Q: The target is PTS sugar transporter subunit IIA from Phycisphaerae bacterium: MTELTEYLTPERVVVLKSVTKADALGELVDVLVATDGGVSAEELIKEVWKREDLMSTGIGNGLAIPHVRMSGIRLAAMVVGVSRAGIDDYESLDKKPVHIIVLIAAPEGAHETYIRMLAKVADVLKEDTLRQAAIEADEPATIHRILTEGKA

The starting nanobody, numbered sequentially, is: QVQLQESGGGLVQAGGSLRLSCTVSGRTSSDYYLGWFRQAAGKGREFVAAMSWSDGGAYHTDSVKGRFTISKDSAKNTMYLQMNSLKPEDTAVYYCAHDDNFFVLLLNSNITNWGQGTQVTVSS

Modelled complex:
């Protein structure tokens, strides 16, 4: 059982249909908004791009962690999208496609909670075997189990 | 260009304390992260602790939680690592590192901005 169980619900895990960075981020924002009715999709995607335009959140090893803190969010939320084919136009530190996108949205001023969420995601996704298993899974429920149970 | 300078290392008996410093220059905004890493002889560099420069949010690896405390003095552009209850297994060269992305520090991956390192030796 990983500490991600605290932040990641099954309905916030998706297999991405998108093939571009822009479409993938939109898809994940739509999932977050659909599962948290208090957040404006238009405001959220705008804030995500504001952060991405400063520097891409593609951090290598097939991972990207788009993240925002904004006043319209009451509770920190996490959405995970997985692309087996990879998102090629998501600029990443190692110049390879992004396969797992973790969207994190947190209340403004919630810096310690935000940092803890980031650290817990990193602890799980640092394991090569877990990342590869998640990338190759065909169903959101399987991805959720892999990430929350810490087992391929 | 970010420049990092560590100091404060030394020799200390088990159970003792040390305070490391990392002075940062070359940044004009506060939207970055600093971390402490350590490298024991014959081992890779491992993550110890990190913080957000803008708001002071901090994270410590489990093996040092409760014993080490990361902090900052913004007026001096300095990050600290207060190390208490030191054990022989804490013996290492300690490095500070910088990145604009916290995950880069946490994953210990693709980090390019390192200090020179400071030796901490804990005798039994």
């Amino acid at each position: 059982m990983t500490e991600l169980t605290e932040y990641l619900t099954p309905e916030r895990v998706v297999v991405l249909k998108s093939v571009t960075k822009a479409d993938a981020l939109g898809e994940l924002v739509d999932v977050l908004v659909a599962t948290d009715g208090g957040v404006s999709a238009e405001e959220l995607i705008k804030e995500v791009w504001k952060r991405e335009d400063l520097m891409s959140t593609g951090i290598g090893n097939g991972l990207a962690i788009p993240h925002v803190r904004m006043s319209g969010i009451r509770l920190a939320a996490m959405v995970v999208g997985v692309s087996r084919a990879g998102i090629d136009d998501y600029e990443s530190l190692d110049k390879k496609p992004v396969h797992i996108i973790v969207l994190i949205a947190a209340p403004e001023g919630a810096h310690e909670t935000y940092i803890r969420m980031l650290a817990k995601v990193a602890d799980v996704l640092k394991e090569d075997t877990l990342r590869q298993a998640a990338i190759e899974a065909d169903e959101p429920a399987t991805i959720h189990r892999i990430l929350t149970e810490g087992k391929a | 260009q970010v420049q990092l300078q560590e100091s404060g290392g030394g020799l200390v008996q088990a159970g003792g304390s040390l305070r490391l410093s990392c002075t940062v220059s070359g940044r004009t905004s506060s939207d970055y992260y600093l971390g402490w890493f350590r490298q024991a002889a014959g081992k890779g560099r491992e993550f110890v602790a990190a913080m957000s420069w803008s708001d002071g949010g901090a994270y410590h690896t489990d093996s040092v939680k409760g014993r080490f405390t990361i902090s900052k003095d913004s007026a001096k552009n300095t990050m600290y690592l207060q190390m208490n209850s030191l054990k022989p297994e804490d013996t290492a060269v300690y490095y500070c590192a910088h990145d604009d992305n916290f995950f880069v520090l946490l994953l210990n991956s693709n980090i390019t901005n390192w200090g020179q390192g400071t030796q901490v030796t804990v005798s039994s």

A: Every structure and effect here is a computed prediction, with no binding measurements behind it.

Q: What does changing the binder's leucine 107 to methionine do to affinity?

A: It is predicted to raise it. In CDR3, Leu107 touches the target's Ile59, Ala122 and Lys126. Methionine trades Ile59 for Leu63 and Leu125, so its longer, flexible chain probably reaches further into this hydrophobic patch. This mutant becomes the parent.

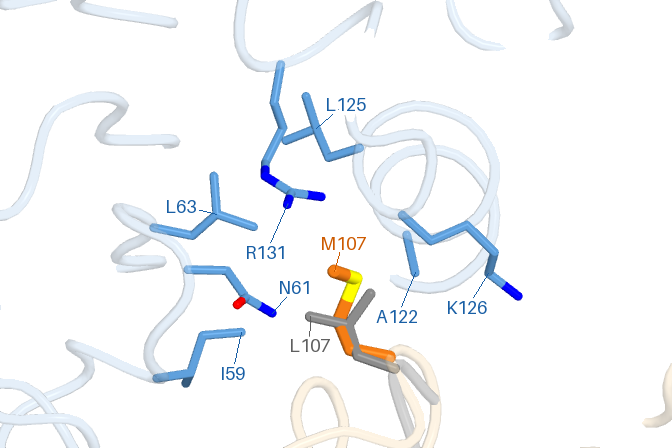
Leucine 107 to methionine near target Leu63, Ala122 and Leu125, with the old side chain gray, the new orange and target residues blue. Here and below, any dashes link polar atoms that lie close in one sampled model; the discussion ignores those that don't recur across predictions.

Q: Could tyrosine 59 to phenylalanine, with leucine 106 to phenylalanine, weaken the interaction?

A: Yes, it likely does, so the parent stays. In CDR2, Phe59 adds the target's Ile115 and Arg116 to its Ala119 contact. In CDR3, Phe106 gives up target Leu118 for Asp123, and the binder's Asp55 loses a hydrogen bond to target His111. Either substitution could be responsible.

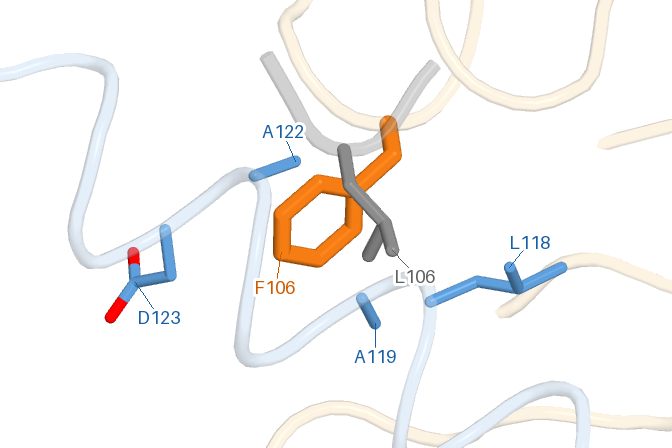
Leucine 106 to phenylalanine beside target Leu118, Ala119, Ala122 and Asp123.

Q: Is the phenylalanine 102 to methionine mutant going to bind worse?

A: No, better, according to the prediction. Both side chains rest on Ile115 and Leu118 in a target helix, so the contacts don't explain the gain, though methionine may fit more easily. The substitution is kept.

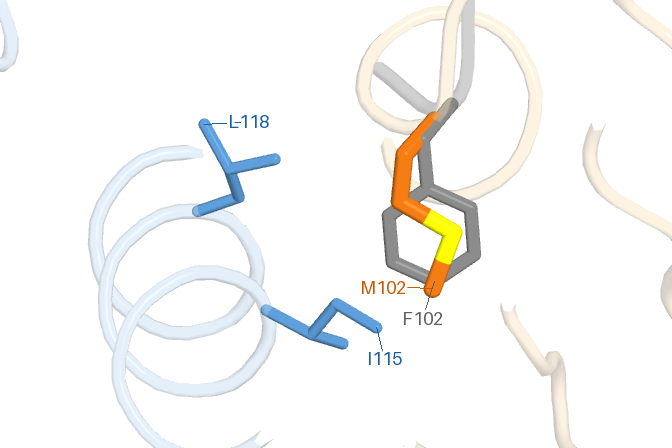
Phenylalanine 102 to methionine beside target Ile115 and Leu118.

Q: What happens to binding with tyrosine 33 to histidine and leucine 106 to isoleucine?

A: Predicted binding falls sharply, and neither is kept. Position 33, in CDR1, has no consistent target contact either way. Ile106 moves from target Leu118 toward Ala122, while the binder's Met102 loses Leu118 and Met107 loses Leu63. Isoleucine's branching may disturb the loop, but His33 could also contribute.

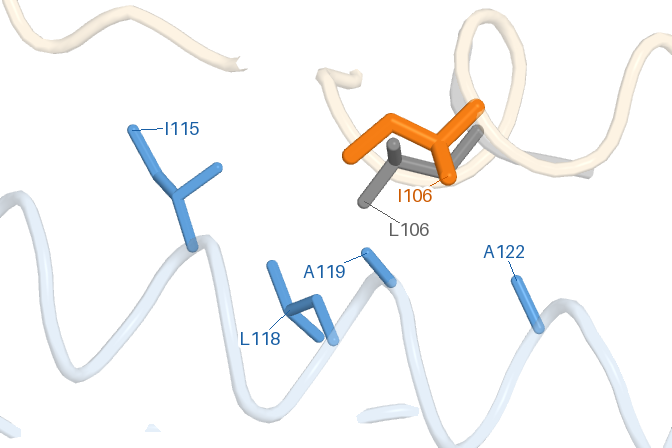
Leucine 106 to isoleucine near target Leu118, Ala119 and Ala122.

Q: What do asparagine 101 to leucine and serine 109 to threonine do to affinity?

A: They should raise it, and both join the parent. Asn101 only grazes the target's Ile59, whereas leucine settles against Met55 and Thr57, plausibly burying more nonpolar surface. Position 109 hydrogen-bonds to target Asn61 either way. This mutant alone cannot divide the credit.

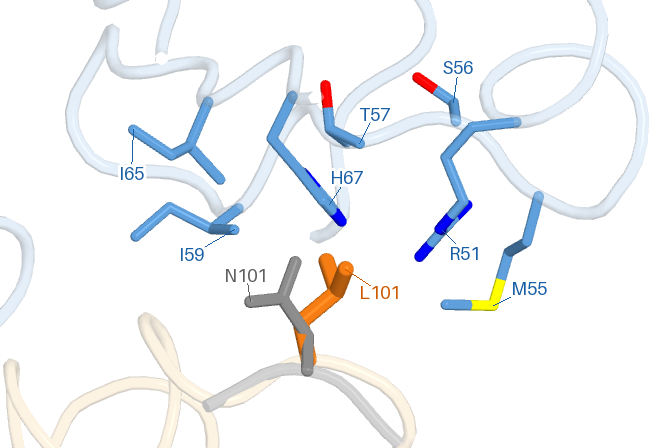
Asparagine 101 to leucine near target Met55, Thr57 and Ile59.

Q: Could aspartate 100 to glutamate weaken the interaction?

A: Unlikely; it should stay similar. Both acids lie against the target's Met55, and the extra length finds no new partner. The parent keeps aspartate.

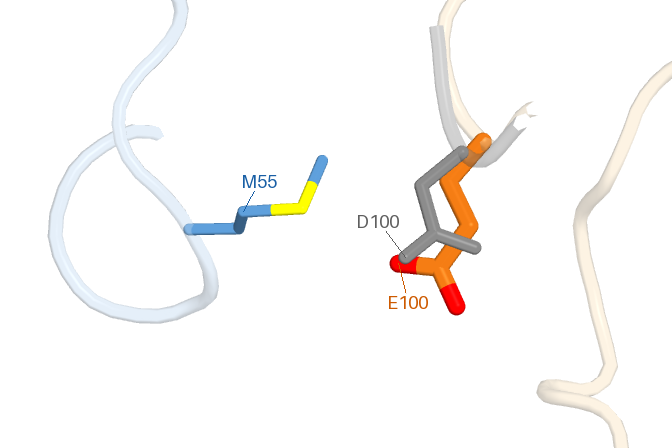
Aspartate 100 to glutamate beside target Met55.

Q: Is the phenylalanine 103 to isoleucine mutant going to bind worse?

A: No, about equally in the prediction. Phe103 nestles among the target's Ile59, Ile65, Leu118, Val121 and Ala122. Isoleucine keeps all but Val121, though the binder's Met107 loses its current contact with Ile59. The ring seems dispensable, but the parent is unchanged.

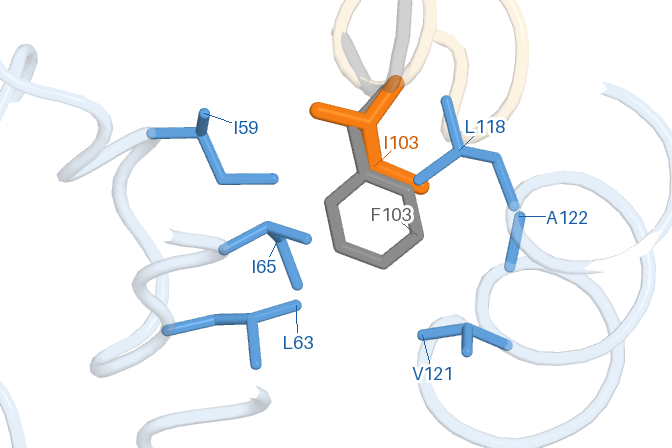
Phenylalanine 103 to isoleucine among target Ile59, Ile65, Leu118 and Val121.

Q: What happens to binding in the leucine 106 to glutamate mutant?

A: It likely goes down, so leucine stays. Leu106 covers the target's Leu118 and Ala119, a nonpolar surface that probably suits a charge poorly, and glutamate makes no lasting contact. The binder shifts, gaining a salt bridge from Asp31 to target Arg69 but pulling Met102 off Ile115 and Leu118.

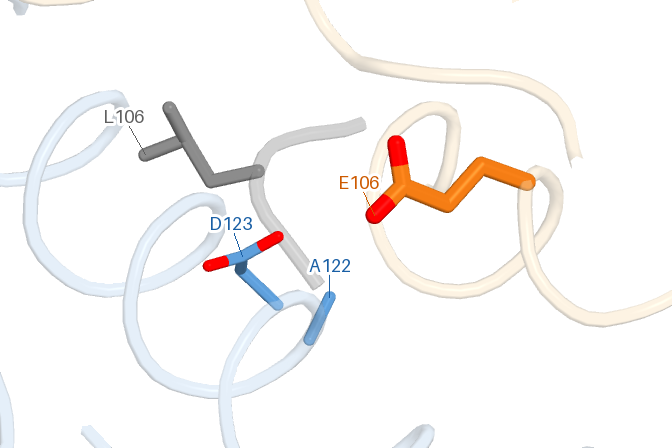
Leucine 106 to glutamate near target Ala122 and Asp123, with the old binder superposed on the new pose.

Q: What do alanine 58 to threonine and phenylalanine 103 to glycine do to affinity?

A: They are predicted to leave it about the same, and neither is adopted. In CDR2, Ala58 brushes the target's Ile115, and threonine also brushes Glu112. Gly103 abandons the hydrophobic pocket, retaining only a faint touch on Ile59. The contacts don't explain why that costs so little.

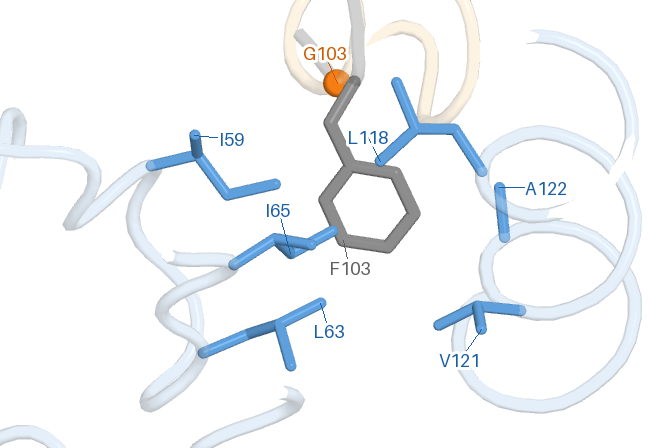
Phenylalanine 103 to glycine near target Ile59, Ile65 and Leu118.

Q: Could alanine 58 to asparagine, with methionine 107 to aspartate, weaken the interaction?

A: Yes, likely by a lot, so the parent stands. Asn58 stays peripheral, much like threonine. Asp107 loses methionine's whole patch on the target, from Ile59 and Leu63 to Lys126, and the binder moves, taking Asp100 and Leu101 off target Met55. A short, charged side chain at a hydrophobic site is the likelier cause, though it isn't isolated.

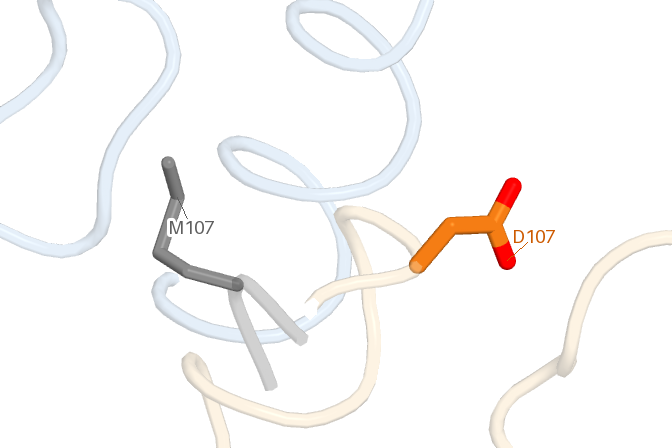
Methionine 107 to aspartate, with the old binder superposed on the new pose and no target residue close enough to draw.

Q: Is the mutant with tyrosine 33 to leucine and threonine 109 to valine going to bind worse?

A: Yes, much worse in the prediction, and both are dropped. Tyr33 skims the target's Tyr114, while leucine presses on Tyr114 and Ile115. Valine, lacking a hydroxyl, swaps the hydrogen bond to target Asn61 for contact with Gly60. The binder repositions, and Leu101 leaves target Met55 and Thr57. Either substitution might drive this.

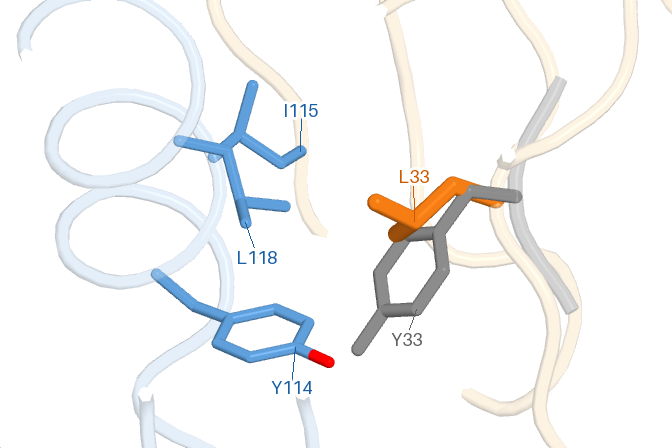
Tyrosine 33 to leucine near target Tyr114 and Ile115, with the old binder superposed on the new pose.

Q: What happens to binding in the leucine 101 to serine mutant?

A: It likely goes down. Serine loses the target's Met55 and Thr57 and, like the original asparagine, only grazes Ile59. This suggests that hydrophobic bulk matters here in its own right. Leucine is retained.

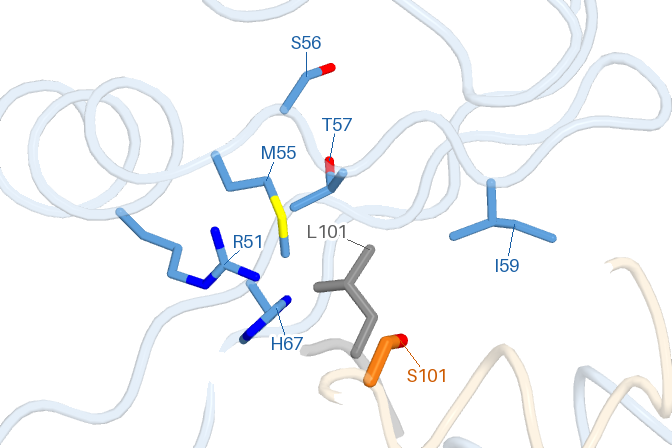
Leucine 101 to serine near target Met55, Thr57 and Ile59.

Q: What does phenylalanine 103 to proline do to affinity?

A: It is expected to reduce it, so phenylalanine remains. Proline keeps the target's Ile59, Ile65 and Leu118 but loses Val121 and Ala122. Since the glycine mutant loses more and holds up, proline's backbone constraint is a likelier cause than lost contact.

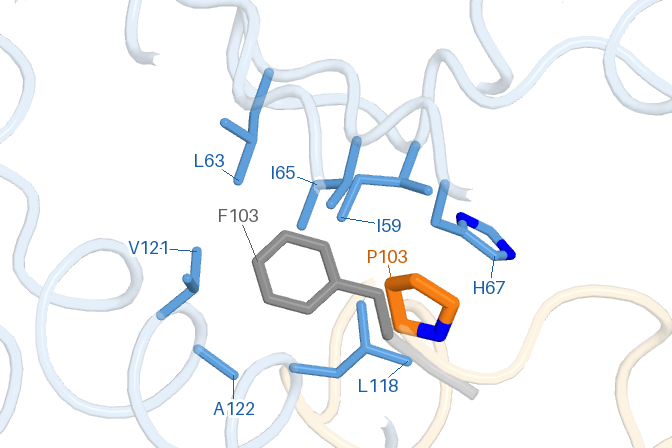
Phenylalanine 103 to proline among target Ile59, Ile65, Leu118 and Val121.

Q: Could aspartate 55 to tyrosine, with phenylalanine 103 to tyrosine, weaken the interaction?

A: Yes, it likely weakens it greatly, and the parent is kept. The binder's Tyr55, in CDR2, still touches target His111 but lacks aspartate's hydrogen bond. Tyr103 loses target Val121 and Ala122, perhaps because its hydroxyl suits the nonpolar pocket poorly. Their effects can't be separated.

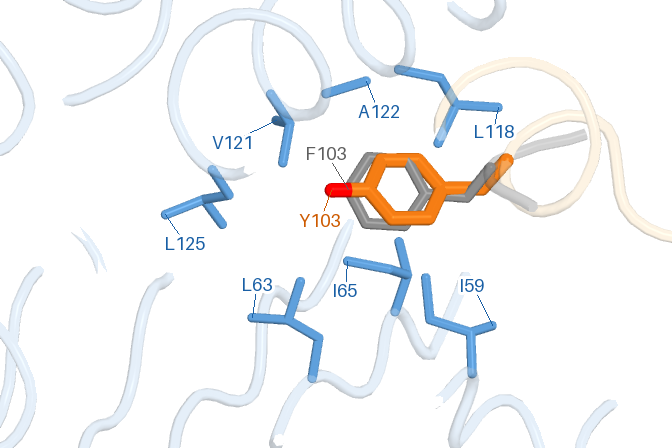
Phenylalanine 103 to tyrosine near target Ile65, Leu118, Val121 and Ala122.

Q: Is the mutant with glycine 57 to glutamine and aspartate 100 to asparagine going to bind worse?

A: No, it should bind better, and both are carried forward. In CDR2, Gly57 hardly reaches the target's Ile115, whereas glutamine lies against His111 and Glu112. Asn100 keeps the contact with target Met55 while shedding a charge. Either could help.

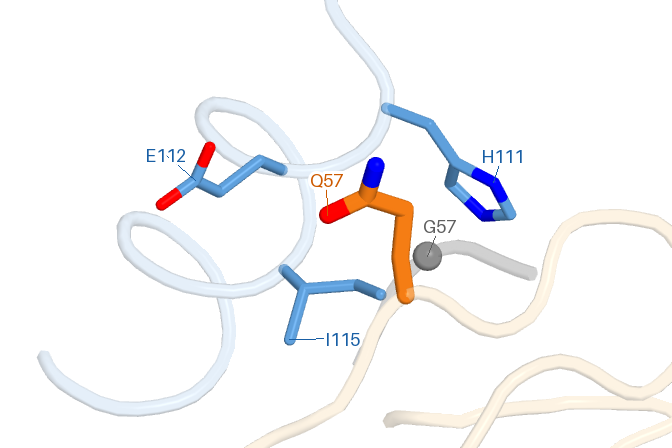
Glycine 57 to glutamine near target His111, Glu112 and Ile115.

Q: Which design is best overall?

A: That last mutant, predicted to bind far better than the start: QVQLQESGGGLVQAGGSLRLSCTVSGRTSSDYYLGWFRQAAGKGREFVAAMSWSDGQAYHTDSVKGRFTISKDSAKNTMYLQMNSLKPEDTAVYYCAHDNLMFVLLMNTNITNWGQGTQVTVSS

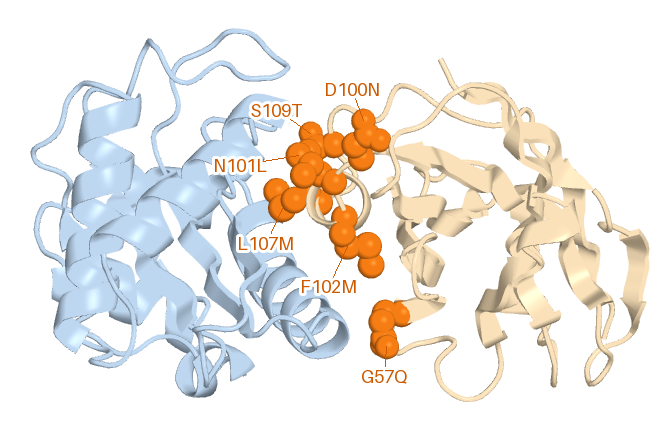
The final complex, with the target pale blue, the binder pale orange and side chains that differ from the start as orange spheres.

Q: What does this target want from a binder?

A: The predictions favor a hydrophobic CDR3 spanning the target's Met55 to Ile65 loop region and its Ile115 to Lys126 helix. They prefer methionine at binder positions 102 and 107 and leucine at 101 and 106. Position 103 occupies the pocket between loop and helix, yet accepts isoleucine as well as phenylalanine.

Polar contacts border this core. The binder's Tyr33 and Asp55 hydrogen-bond to target His111, with Gln57 alongside, while Thr109 bonds to Asn61 and Asn110 to the Ile59 backbone.

The predictions disfavor glutamate at 106, serine at 101 and proline at 103. On weaker evidence from paired substitutions, they also argue against aspartate at 107, phenylalanine or isoleucine at 106, tyrosine at 103, and replacing Tyr33, Asp55 or the hydroxyl at 109.